Interviewer: One phenylalanine on a target helix, just after a methionine, makes a landmark for this site. The target is a CobQ/CobB/MinD/ParA nucleotide binding domain-containing protein from bacteria.

Its sequence is: MKIVVANQKGGVGKSTTCILLANYLALEKKDNVIILDMDFQDSIYSRWEKEKELYANDPLYEVIKMEVEEYPKYKVHIDSLQGGHVIMDMPGRLDTNELIAVYQDAEVIVCPFAYEKMTFESTMFFVQVAKHVNPQVKIVFLPNRLKSSVNYELKAAVDEQLAQFGTVAPALPDRVGFQRIDTVSISSDIRGVLDNSFGYIYNEYLETI

The starting minibinder, 69 residues long, is: MLEDFIWLTQRFFEAVEEHPDDPERPTERALELARRYAEFTGDEELYEDFAELLLEQQPFFVRVHAYRQ

Computed backbone of the complex, before any changes:
Amino acid sequence: MKIVVANQKGGVGKSTTCILLANYLALEKKDNVIILDMDFQDSIYSRWEKEKELYANDPLYEVIKMEVEEYPKYKVHIDSLQGGHVIMDMPGRLDTNELIAVYQDAEVIVCPFAYEKMTFESTMFFVQVAKHVNPQVKIVFLPNRLKSSVNYELKAAVDEQLAQFGTVAPALPDRVGFQRIDTVSISSDIRGVLDNSFGYIYNEYLETI
Amino acid sequence: MLEDFIWLTQRFFEAVEEHPDDPERPTERALELARRYAEFTGDEELYEDFAELLLEQQPFFVRVHAYRQ
């Protein structure tokens, strides 16, 4: 599956979502995973490289650092891969033709967001842009940093609007454990939460028949 | 209102389809519509939020328009 993890709004946990999804697929589902890291500001590649000695040349997945302009060169190879998942960590900018090509190739967009007005507006605008570029793409919204004090009326209203464009996965709660993730393991204190959120995403969008 | 923001964004994409040879006209039409709607409803925050996001994305929409041709 070609999976784009994207939102234009910063601070929604995009890089964390990429790592957690990749760890979940590799460890819990035993699937082959590749990450294309196109977002150099919070580089997954840099994390993965620093953790090299932890996985001792047997990583859970490969991370490829890539400028978005290089995507057309790798597209033929990516299209020839049999089985597994390609997770694309997109840059925040939307200013090149090659970026359009990546969104046109996406089969699933995992869109992390938070329940707040500005994040929701930015998310809704982004989703409509993505559907304009690729009407066939499937979208799953991943609520992130969900606090126990969230206004349920706001959440219900937001979920109703998101349902026009895709489905809403079970939320990732606001926990410190998500700030201390790595590229080699799933800690036991977050495993149940990951199985809830990424188990939904897997079963609805990523599982092969 | 969240519904109003989505409605304005949909009007923008309708204008994109209506003006295939003018990459700037859809933005102009959508901003005019948003301003009139905000004046009618009194929701100035709706206009400010919509205009900010739309204008930030204008260079991208110009590229998408050219790419699809």

Where do we begin?

Designer: With a binder that has no reliable placement on the target. Every structure and binding outcome here is computed, not measured. Each mutant is built on the best design so far and compared with it.

Interviewer: True or false: I6T+L53Q raises predicted affinity.

Designer: True, and both swaps stay. The binder now settles into place. T6, on its first helix, lies against target M124 and F165 and hydrogen bonds to Q161. Q53, on its third helix, meets target F125 and hydrogen bonds to S122. Both add polar groups that the old side chains lack, though their contributions can't be separated.

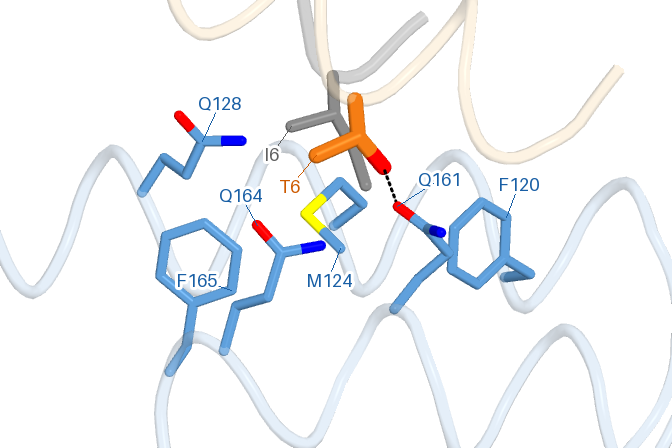
I6T near target M124, Q161 and F165, with the old side chain gray, the new one orange and target residues blue. The close-ups each come from a single predicted structure, whose polar contacts are dashed; the text counts only contacts that most of the models share.

Interviewer: Characterise the modelled effect of D49S.

Designer: Neutral, so aspartate stays. D49, on the third helix, forms a salt bridge with target K117 but sits near the like-charged E121. Serine gives up the bridge and hydrogen bonds to E121. The lost attraction and relieved repulsion may cancel.

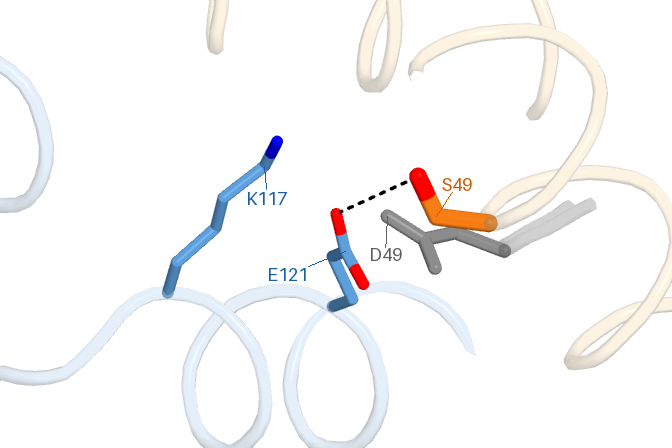
D49S with target K117 and E121.

Interviewer: Does L54M+F60L improve predicted recognition?

Designer: No, it is about the same, and neither swap is kept. Both lie on the third helix. Methionine rests on target F125 as leucine does. The smaller L60 holds on to target L94 and V129 but loses I100 and V133, at no apparent net cost.

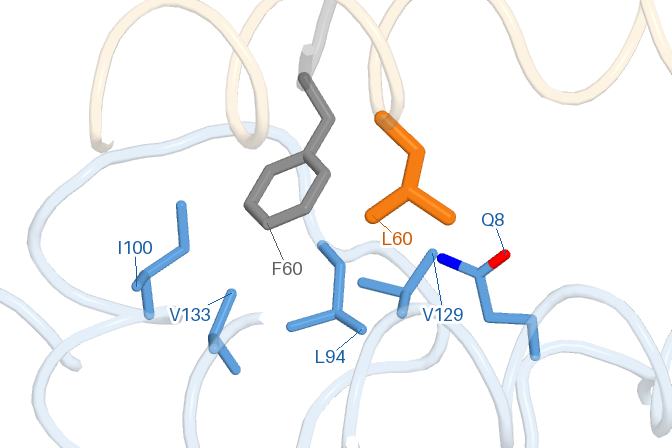
F60L with target L94, I100, V129 and V133.

Interviewer: Is computed binding lower or higher after F5L+Y67F?

Designer: Far lower, so we discard it. The binder no longer has a dependable position. F5, on the first helix, normally covers target E121, M124 and F125, while Y67, on the third, touches N97. Losing the ring of the former or the hydroxyl of the latter could be responsible.

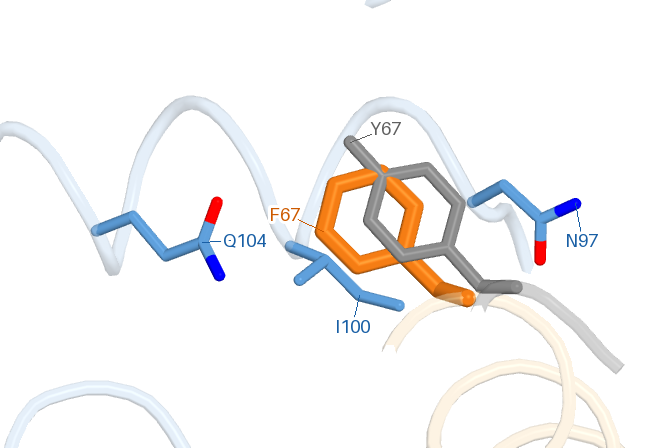
Y67F with target N97, I100 and Q104.

Interviewer: Tell me whether Q57H improves expected affinity.

Designer: It does, and it carries forward. Glutamine at this third-helix position hydrogen bonds to target Q8 and touches F125. Histidine drops that bond but spans F125 and V129, and binder F61 gains target H132. A flat ring may suit this hydrophobic surface better.

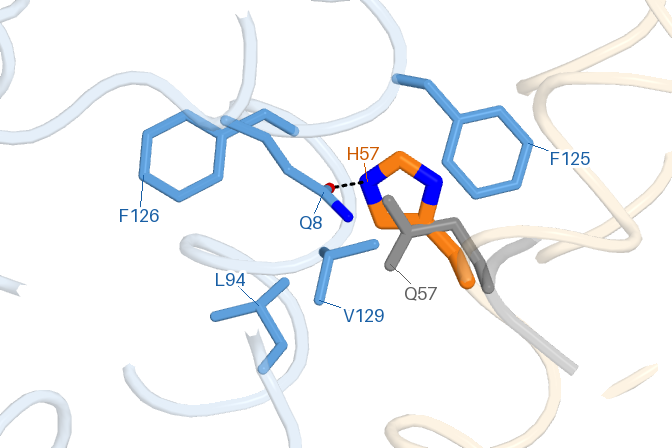
Q57H with target Q8, F125 and V129.

Interviewer: True or false: D49N+R68T boosts predicted affinity.

Designer: False, it falls, and we keep neither. N49 trades the salt bridge to target K117 for a hydrogen bond to E121. R68, near the binder's end, lies against target H132 and bonds to its backbone, whereas threonine makes no lasting contact. Since serine is tolerated at 49, I suspect R68T, but it isn't tested alone.

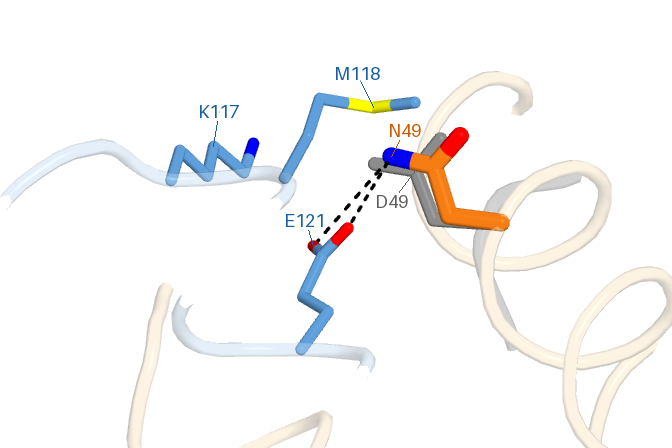
D49N with target K117, M118 and E121.

Interviewer: How would you describe the computed effect of L2K+F5M?

Designer: Strongly unfavourable, so it is dropped. The model can't place the binder with confidence. L2 normally nestles against target F120, A157 and V158, a greasy patch that probably suits lysine poorly. Methionine also removes the F5 ring from target E121 and M124. Either swap could do the damage.

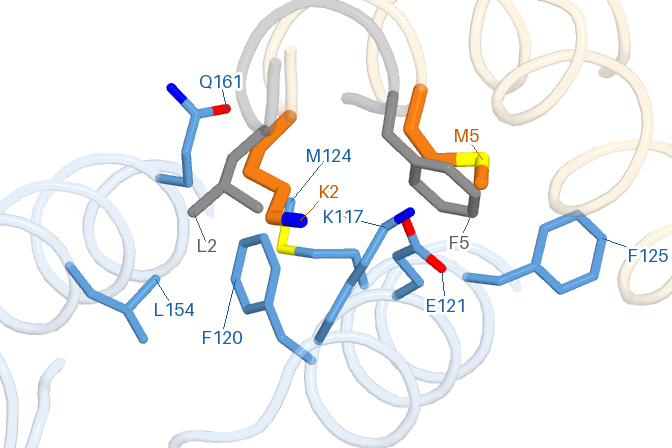
L2K+F5M with target F120, E121, M124 and L154.

Interviewer: Does E28R confer better recognition in the model?

Designer: No, it is essentially unaffected, so glutamate stays. This position is on the second helix, and neither side chain makes sustained contact with the target, which probably explains why reversing the charge matters so little.

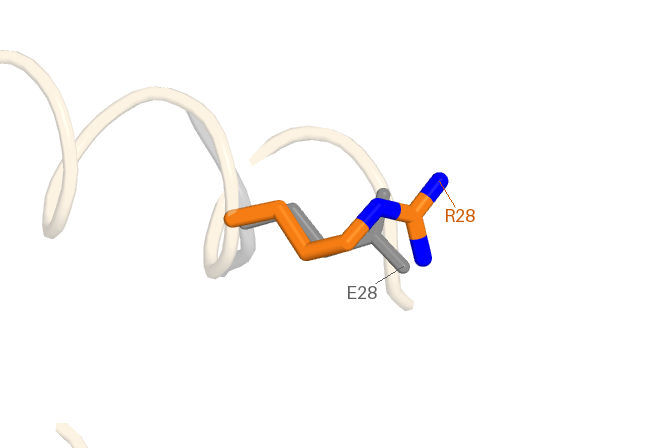
E28R, with no target residue close enough to be drawn.

Interviewer: With L54M alone, is predicted binding lower or higher?

Designer: Lower, so leucine stays. Both side chains touch target F125, but with methionine, binder H57 loses target V129, while binder Y67 regains N97. Methionine may disturb the neighbouring histidine. The earlier, neutral mutant containing L54M lacks that histidine, though it also carries F60L.

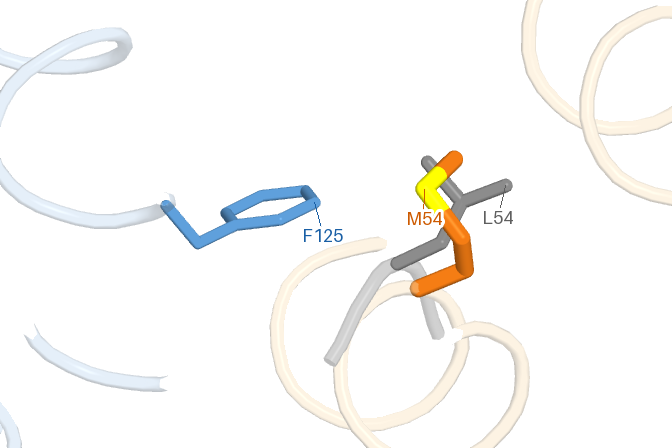
L54M with target F125.

Interviewer: Can you say whether F60A improves modelled affinity?

Designer: It holds about steady, and the swap isn't adopted. Alanine keeps target L94 but loses I100, V129 and V133. Elsewhere, binder T9 gains a hydrogen bond to target Q128, while binder F13 leaves H132. The contacts don't readily explain this tolerance, but as with leucine, the ring appears dispensable.

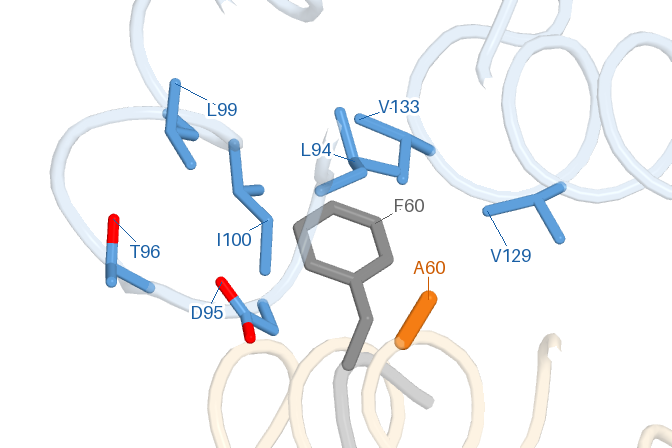
F60A with target L94, I100, V129 and V133.

Interviewer: True or false: D49H+R63Q increases expected affinity.

Designer: False, it stays level, and neither carries forward. H49 loses the bridge to target K117, but touches M118 and hydrogen bonds to E121. On the third helix, R63 lies along target D95 and T96, while glutamine bonds to the backbone from D95 to N97. These new bonds may simply offset what is lost.

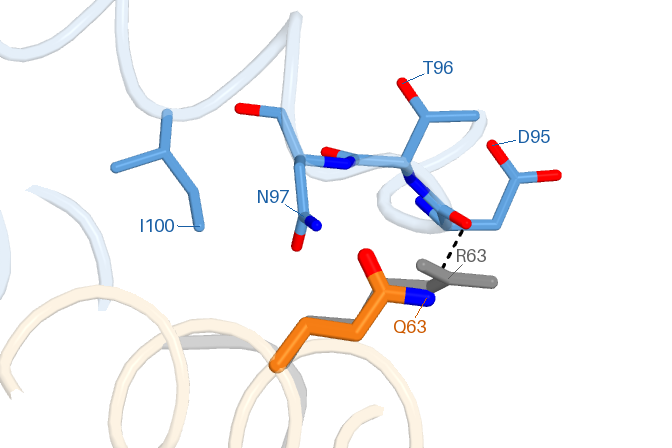
R63Q with target D95, T96 and N97.

Interviewer: What is the predicted effect of E56P on binding?

Designer: Favourable, and we keep it. Neither residue has a steady partner on the target, so the effect is probably indirect. Proline may bend the third helix and reseat the binder. Binder T9, F13 and E17 gain target M124, F125 and H132 respectively, while binder F12 and H57 leave F125, and H57 also leaves V129.

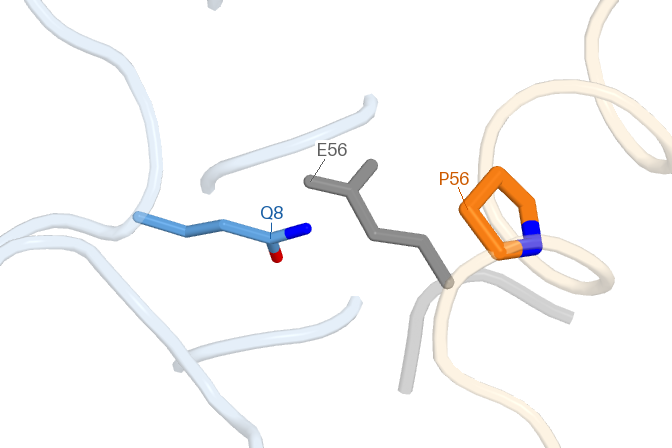
E56P near target Q8.

Interviewer: Does T9V+F61M give better computed recognition?

Designer: Yes, far better, and both swaps stay. On the first helix, valine replaces threonine's hydroxyl with a methyl, keeping target F125 and Q128 but leaving M124. On the third, methionine keeps target V129 and exchanges L94 and F125 for H132. Binder F12 and H57 return to F125. A less polar, less crowded fit around that ring is plausible, but neither swap can take sole credit.

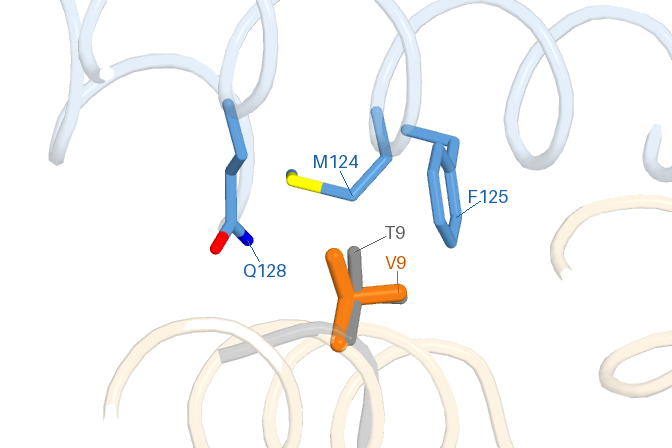
T9V with target M124, F125 and Q128.

Interviewer: Is modelled binding lower or higher after E3A+F13W?

Designer: Much lower, so neither is kept. Both are on the first helix. Position 3 only grazes target Q161 either way. F13 spans target F125, Q128, V129 and H132, but tryptophan retains only V129 and H132, and binder F12 also loses F125. The larger ring is the likelier cause, though it isn't isolated.

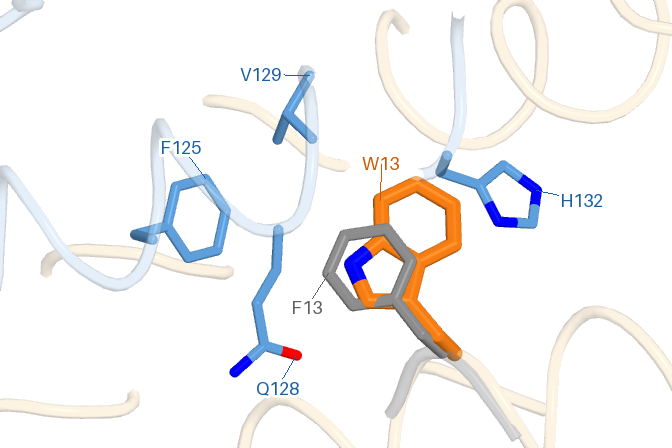
F13W with target F125, Q128, V129 and H132.

Interviewer: Tell me whether F60W+R63T improves predicted affinity.

Designer: No, it drops sharply, and we discard both. W60 keeps phenylalanine's partners and adds target T96, including a backbone hydrogen bond. But R63 by now stretches across target D95, T96, N97 and I100, and threonine reaches only N97. Binder F12 also loses target F125, and binder M61 loses H132. Excess bulk at 60, short reach at 63, or both may be responsible.

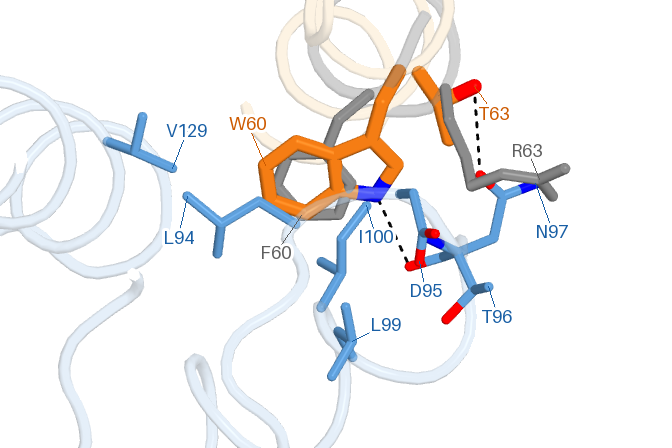
F60W+R63T with target L94, D95, T96, N97 and I100.

Interviewer: True or false: F12Y+M61I boosts computed affinity.

Designer: True, and both are kept. Y12, on the first helix, rests on target F125 as phenylalanine does. I61 keeps target V129 but leaves H132, and binder R68 loses a hydrogen bond to H132. Isoleucine may fit more firmly than flexible methionine, but the contacts don't explain the gain.

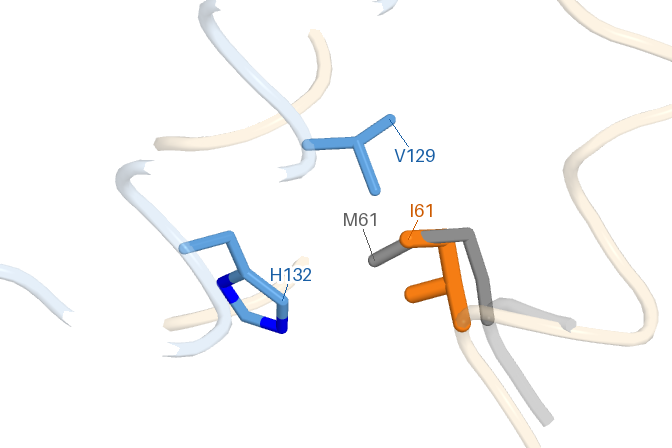
M61I with target V129 and H132.

Interviewer: Which design is best overall?

Designer: That last mutant, which carries I6T+T9V+F12Y+L53Q+E56P+Q57H+F61I. Its predicted binding is far better than the start's, and its interface is modelled with confidence.

Its sequence is: MLEDFTWLVQRYFEAVEEHPDDPERPTERALELARRYAEFTGDEELYEDFAEQLLPHQPFIVRVHAYRQ

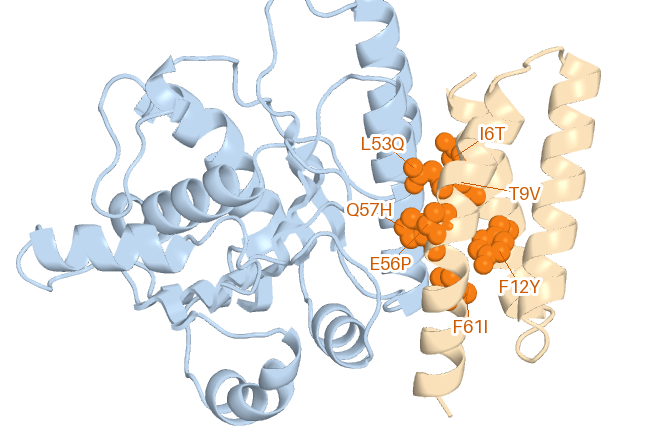
The final complex, with the target pale blue, the binder pale orange and side chains that differ from the start as orange spheres.

Interviewer: So what does this target want from a binder?

Designer: The predictions favour a binder whose first and third helices surround target F125. That takes aromatic rings at binder positions 12, 13 and 57, valine at 9, leucine at 54, and glutamine at 53, which hydrogen bonds to target Q8 and S122. Binder I61 covers target V129, and proline at 56 seems to help indirectly.

On one flank, the predictions favour keeping hydrophobic L2 against target F120, A157 and V158, the F5 ring against M124, and T6 bonded to Q161. On the other, binder Y67 and a long polar side chain at 63 meet the stretch around target N97, and binder R68 reaches the backbone of H132. Binder E45 and D49 pair with target K117, although 49 tolerates serine and histidine. Position 60 tolerates smaller hydrophobic residues.

Avoid methionine at 54 alongside H57. Be wary of replacing F5, putting a charge at 2, removing the hydroxyl at 67, placing tryptophan at 13 or 60, or shortening 63 or 68 to threonine. Each of those comes from a paired swap predicted to weaken binding, so individual blame remains uncertain.